# Replacements in a minibinder for the copper chaperone PCu(A)C

The target is the copper chaperone PCu(A)C from Alphaproteobacteria.

Target sequence: MDYGNSQRRWLTMAIVLAWRAVSSRSAAAQDRLPVPLVVSGAWAQAVPPEARESKGFVIVRNTGTTMDRLVSAWSPDVETVRLRERDPVSATEFRPAAEGLPVPTDGTLTMEAEGPHLALNGLRQPLRSGDMIRVFLRFERAGEIAVELRGHDH

Starting binder sequence: QNYVAIGLSKEEYLKYFQEFLQMNLKFFKYVYEHPEEFSEEELESAKEQALAVIDEIEYSIETVDLTEEELQKFLDQKEFIEFVYNTLSQ

Folding the sequences together gives this model.
């Protein structure tokens, strides 16, 4: 994936140094450090143009030696982002992930439509297939991580 | 495709978080000025949103090394959102 111009979009490849070298020629890049998380599978459900809500998904692998926890998220492209998890009592219900979503050491947090996910509330623009939403994930240990969710029909 | 995540610099964090805040401030101002354009469910959702945004501001104040000006701006923004929340809670 490649997002464009004027450094407002995130480009993600497996090689952090290459992207940082292009976008990090400013003084701000000197304090940017990799964290022990690998991100993949970042997408959001495409929705009809009048819809104000959708779901977002990301896969986060913890390569560190200590458990981490996704505790909140926010996006300048939506009014709120909420963390949802499957209700342990009712298989068809979701509930707030009040304690966040754990990412075990050497483990993976996998988000999917019928499991843990990001509830995207108050879409500011249509979310069609191929559109991008910028989301910032707050991890208890790793801090704030930027991801881009690409819209998909599925 | 996978990538190793990179933490945000203070400058990047504040830039994007202020974009997020400005969008929400415009929304809260509009709700405050035109509450009749919203259903009861929409007004309740706006109150929940206000609390969530307040929580994010408080997190920033607690965890980011803010200058005096940056802190005062966050406090002013939080104060307005609290005012809207309280007004909607009457």
């Amino acid at each position: 994936m490649d997002y464009g111009n004027s450094q407002r979009r995130w480009l993600t490849m497996a090689i952090v140094l290459a992207w940082r070298a292009v976008s990090s020629r400013s003084a701000a890049a000197q304090d940017r450090l990799p964290v022990p998380l690998v991100v993949s599978g970042a997408w959001a459900q495409a929705v009809p143009p009048e819809a104000r809500e959708s779901k977002g998904f990301v896969i986060v692998r913890n390569t560190g030696t200590t458990m981490d926890r996704l505790v909140s998220a926010w996006s300048p492209d939506v009014e709120t982002v909420r963390l949802r998890e499957r209700d342990p009592v009712s298989a068809t219900e979701f509930r707030p992930a009040a304690e966040g979503l754990p990412v075990p050491t050497d483990g993976t947090l996998t988000m999917e439509a019928e499991g843990p996910h990001l509830a995207l509330n108050g879409l500011r623009q249509p979310l069609r297939s191929g559109d991008m939403i910028r989301v910032f994930l707050r991890f208890e240990r790793a801090g704030e991580i930027a991801v881009e969710l690409r819209g998909h029909d599925h | 495709q996978n990538y190793v995540a990179i933490g945000l610099s203070k400058e990047e964090y504040l830039k994007y978080f202020q974009e997020f805040l400005q969008m929400n401030l415009k929304f809260f101002k509009y709700v405050y000025e035109h509450p009749e354009e919203f259903s009861e469910e929409e007004l309740e959702s706006a109150k929940e949103q206000a609390l969530a945004v307040i929580d994010e501001i408080e997190y920033s104040i607690e965890t980011v090394d803010l200058t005096e000006e940056e802190l005062q701006k966050f406090l002013d923004q939080k104060e307005f959102i609290e005012f809207v929340y309280n007004t909607l809670s009457q």

All structures and binding effects described here are predicted by computer, not measured.

## 1. Y3Q

Problem: Binder loop residue Y3 rests against target T12 and V39 and hydrogen-bonds to the backbones of V39 and A146. What does Y3Q do?

Solution: It is expected to hurt greatly, so the starting design stays. The mutant cannot be placed reliably on the target. The loop may need a large ring here as an anchor.

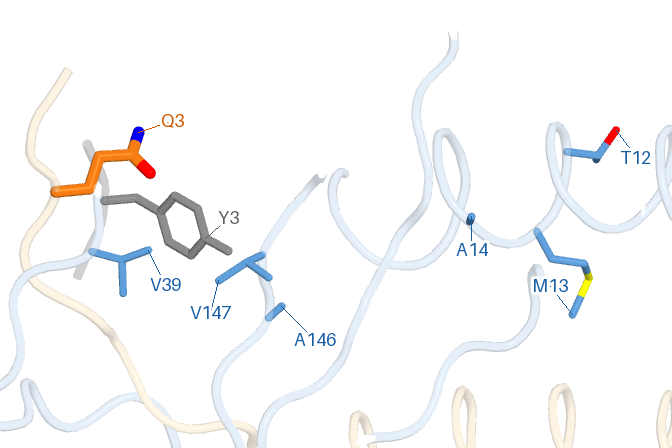
Y3Q near target T12, V39 and A146, with the old side chain gray, the new one orange and target residues blue. In every panel, a dashed line is a polar contact in that particular model; only those that persist from model to model count as bonds in the text.

## 2. Q49R

Problem: Q49, in the binder's second helix, lies against target E79 and T80. How does Q49R fare?

Solution: This replacement is expected to help a great deal and gives the best design so far. R49 keeps both contacts and adds a salt bridge to E79, the likely source of the gain. The binder also shifts: its Y13 gains target F136 and E144, while its N2 and Y3 leave target V38 and V39.

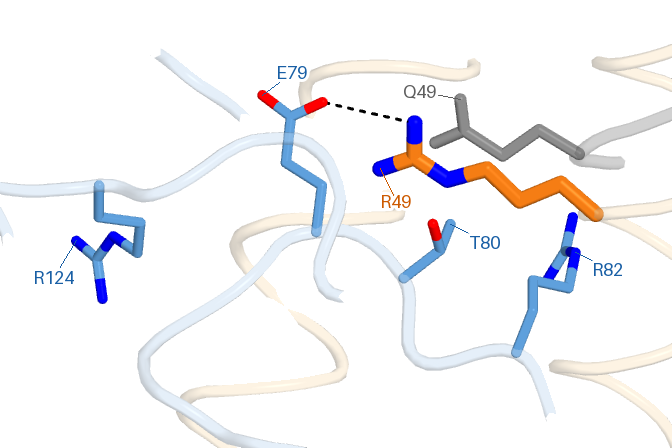
Q49R with target E79, T80, R82 and R124.

## 3. Q1S

Problem: The binder's first residue, Q1, only grazes target Q30. What follows from Q1S?

Solution: The mutant is expected to hurt binding badly and is dropped. No dependable bound structure emerges, which so faint a contact does not explain.

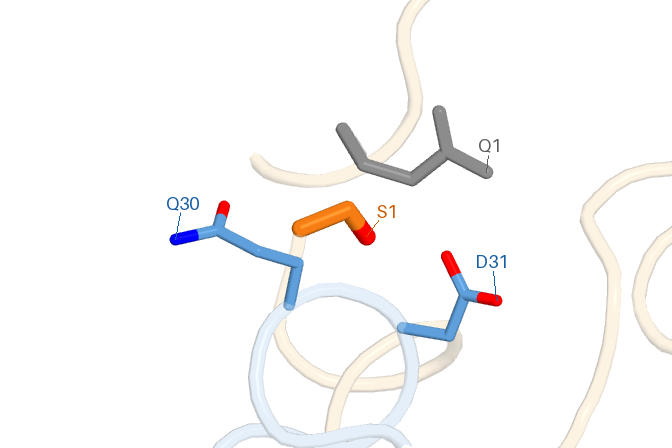
Q1S overlaid on the earlier pose, near target Q30 and D31.

## 4. K15D and Y59Q

Problem: Binder K15, in the first helix, has no lasting target contact, while Y59, in the second, lies against target R138 and E144. What do K15D and Y59Q do together?

Solution: They are expected to hurt severely, and neither is kept. The binding position becomes uncertain. Losing the ring's packing could be responsible, but so could the charge reversal.

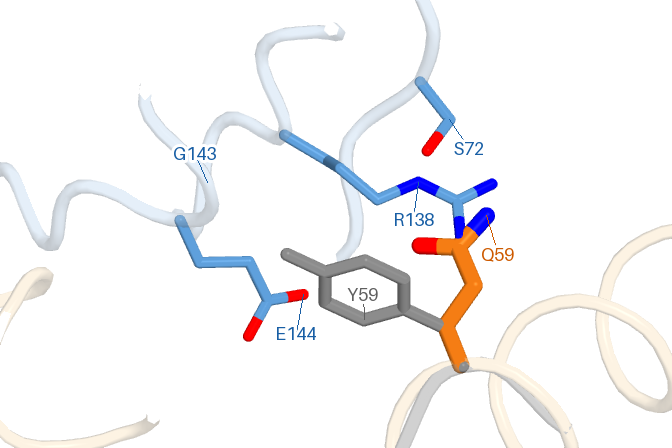
Y59Q overlaid on the earlier pose, near target R138 and E144.

## 5. N24Q and S45E

Problem: N24, in the binder's first helix, brushes target E79, and S45, in its second, brushes target R82. How do N24Q and S45E fare?

Solution: The pair is expected to help, and both carry forward. In a shifted pose, Q24 hydrogen-bonds to the backbone of target E79, while E45 finds no regular partner. Glutamine's extra reach is a plausible cause, though neither replacement is tested alone.

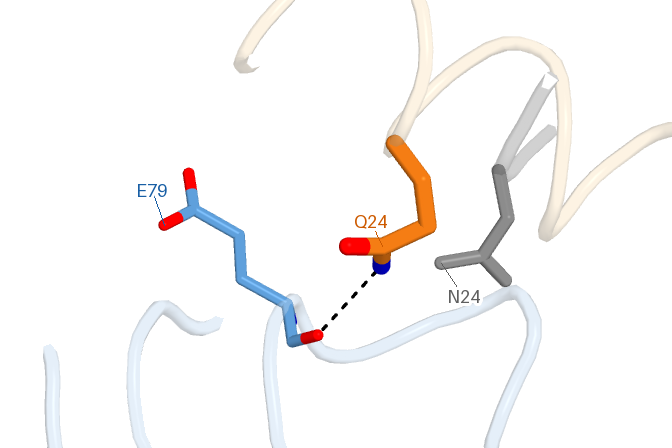
N24Q beside target E79.

## 6. E11R and E19D

Problem: In the binder's first helix, E11 has no consistent target contact and E19 forms a salt bridge with target R134. What is the effect of E11R with E19D?

Solution: Together they are expected to hurt greatly and are set aside. Neither new residue holds the target, and as the binder moves, its Y13 loses target F136 and E144. This mutant cannot show which replacement is responsible.

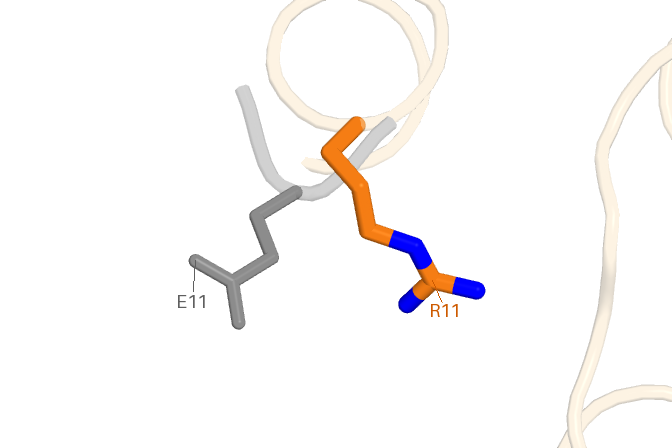
E11R, with the old binder overlaid on the new pose and no target residue close enough to draw.

## 7. F17K

Problem: Binder F17, in the first helix, sits against target W74. What happens with F17K?

Solution: Lysine is expected to help, making this the best design so far. K17 still lies against W74, and a shift returns binder Y3 to target V39. Lysine may suit tryptophan because its carbon chain can cover the ring while its charge favors the electron-rich face.

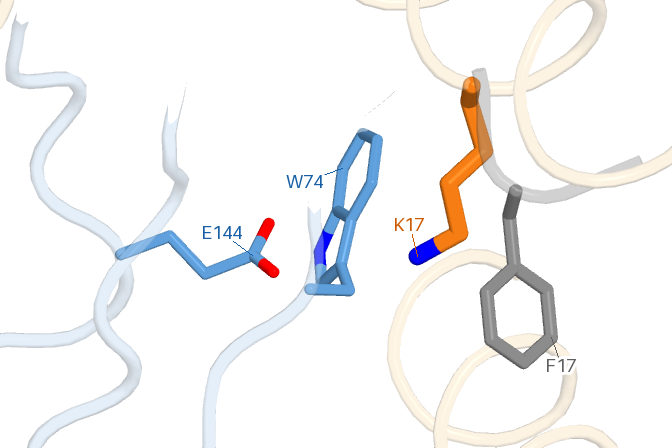
F17K with target W74 and E144.

## 8. I6K

Problem: Binder loop residue I6 touches target I145. How does I6K compare?

Solution: Little change is expected, and I6 stays. K6 has no stable contact, and binder Y3 slips off target V39, suggesting that these two contacts are dispensable.

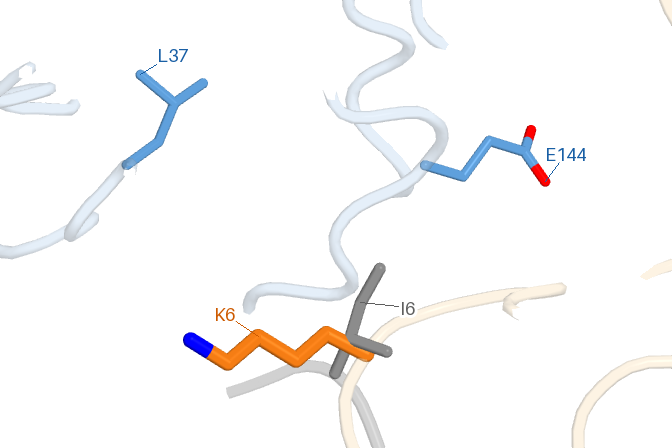
I6K near target L37 and E144, with the old binder overlaid on the new pose.

## 9. E19D

Problem: Binder E19 still pairs with target R134. What does E19D do alone?

Solution: It is expected neither to help nor to hurt, so E19 remains. The shorter D19 loses the salt bridge and only skims target P76 and R124, so the bridge seems to matter little. That casts suspicion on E11R or the combination in mutant 6, although that design lacks K17.

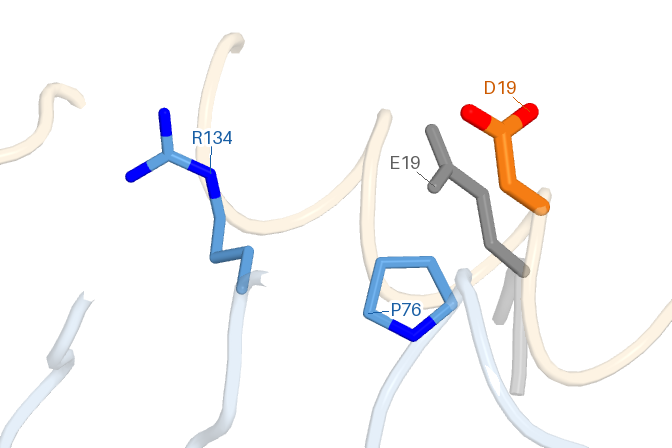
E19D with target P76 and R134.

## 10. Y3F and Y16R

Problem: Binder Y3 now nestles against target V39, I145 and V147. Y16, in the binder's first helix, rests on target R134 and F136. What comes of Y3F with Y16R?

Solution: The combination is expected to hurt sharply and is discarded. No reliable complex is predicted. R16 might repel target R134, or Y3's hydroxyl might matter, but the effects cannot be separated.

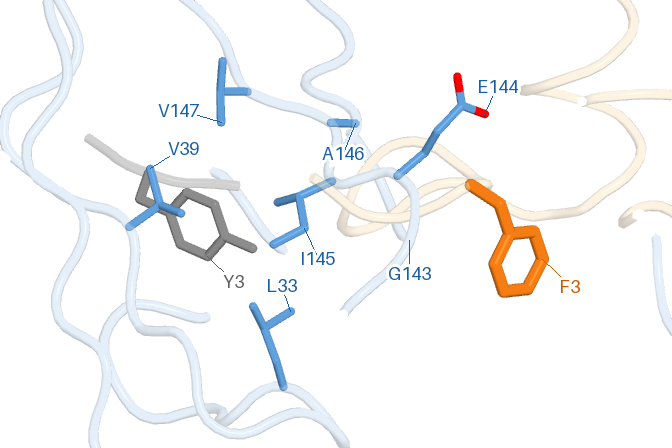
Y3F overlaid on the earlier pose, near target V39, I145 and V147.

## 11. R49E

Problem: Binder R49 forms a salt bridge with target E79 and touches T80. How does R49E fare?

Solution: Reversing the charge is expected to hurt greatly, so R49 stays. E49 keeps T80 and pairs with target R82, and binder E56 pairs with target R138. These bridges apparently cannot replace the one to E79, consistent with arginine also outranking glutamine here.

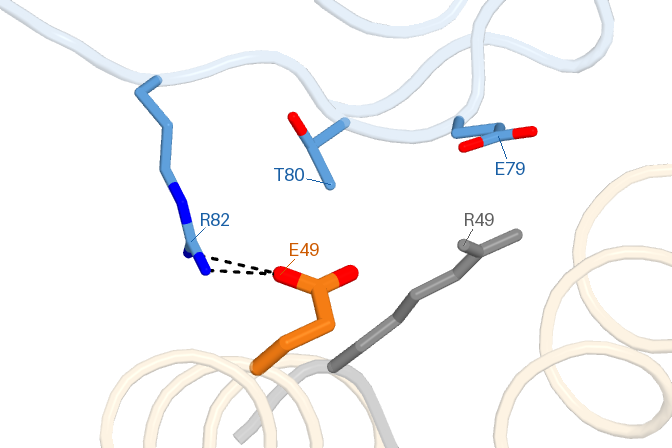
R49E with target E79, T80 and R82.

## 12. E62W

Problem: E62, in the binder's second helix, makes no sustained target contact. What does E62W do?

Solution: Predicted binding is about the same, and the replacement is not kept. W62 also lacks a steady partner, and binder Y3 loses target V39. A large ring probably adds little without a surface to cover.

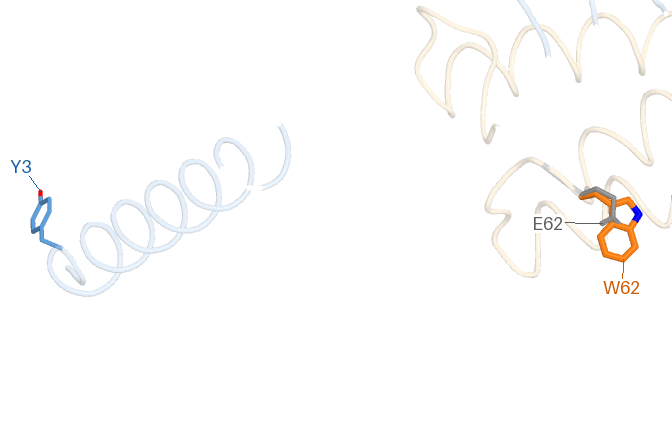
E62W near the target's Y3, with the old binder overlaid on the new pose.

## 13. S9T and Y16H

Problem: Binder loop residue S9 has no regular target partner, while binder Y16 contacts target R134 and F136. How do S9T and Y16H fare?

Solution: This pair is expected to hurt badly and is left behind. The mutant has no trustworthy pose, so contacts cannot identify the cause.

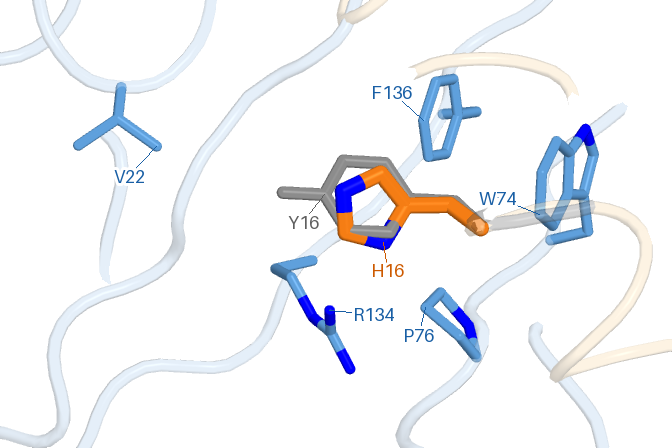
Y16H overlaid on the earlier pose, near target W74, R134 and F136.

## 14. S9V and E12I

Problem: Neither binder S9 nor E12, in the first helix, steadily touches the target in the best design so far. What happens with S9V and E12I?

Solution: They are expected to hurt, and neither carries forward. V9 meets target A18 and W19, and I12 meets target I15, but binder Y3 and L8 lose target V39 and F136, respectively. The new hydrophobic contacts may draw the binder into a poorer fit.

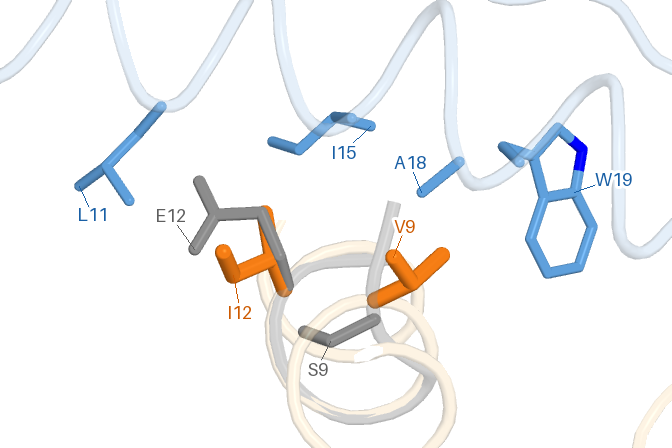
S9V and E12I near target I15, A18 and W19, with the old binder overlaid on the new pose.

## 15. Y16H and D65K

Problem: Binder Y16 lies against target R134 and F136, and binder loop residue D65 has no persistent contact. What does Y16H do alongside D65K?

Solution: No real difference is expected, so the best design so far stands. H16 keeps both contacts and hydrogen-bonds to R134, binder E56 pairs with target R138, and K65 remains free. Histidine thus seems tolerable, pointing to S9T or the combination in mutant 13, unless D65K compensates here.

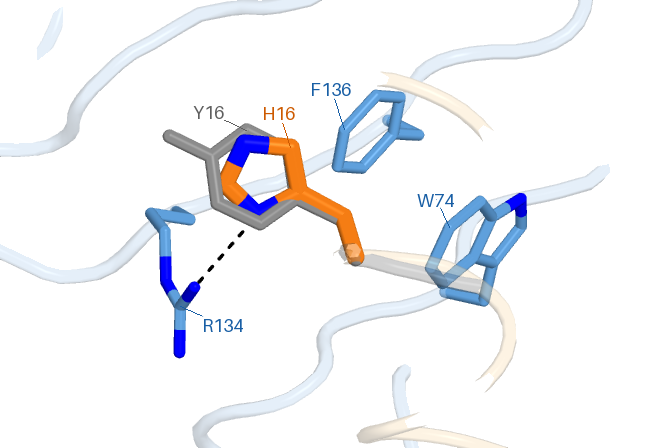
Y16H near target W74, R134 and F136, with the old binder overlaid on the new pose.

## What the target wants

The best design overall carries F17K, N24Q, S45E and Q49R and is predicted to bind far better than the start.

Final binder sequence: QNYVAIGLSKEEYLKYKQEFLQMQLKFFKYVYEHPEEFSEEELEEAKERALAVIDEIEYSIETVDLTEEELQKFLDQKEFIEFVYNTLSQ

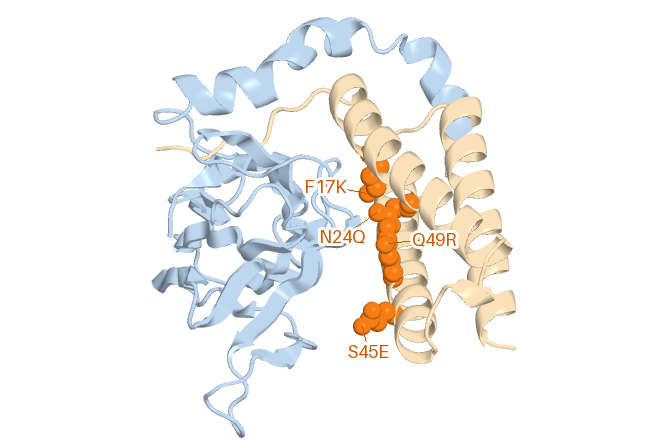
The final complex, with the target pale blue, the binder pale orange and side chains that differ from the start as orange spheres.

The predictions most clearly favor arginine at binder position 49, facing target E79, and lysine over phenylalanine at 17, against target W74. They also favor Q24 and E45 as a pair, with Q24 reaching the backbone of target E79.

Binder Y13, Y16 and F20 supply aromatic packing around target W74 and F136, and binder M23 covers target P76 and V78, though of these only position 16 is varied. The favored design also keeps Y3 against target V39, I145 and V147, and Y59 against target R138 and E144.

The predictions argue against glutamate at binder position 49, glutamine at 3 and serine at 1. They also disfavor K15D with Y59Q, E11R with E19D, Y3F with Y16R, S9T with Y16H, and the hydrophobic pair S9V and E12I. The single replacements at 6, 19 and 62 make little predicted difference.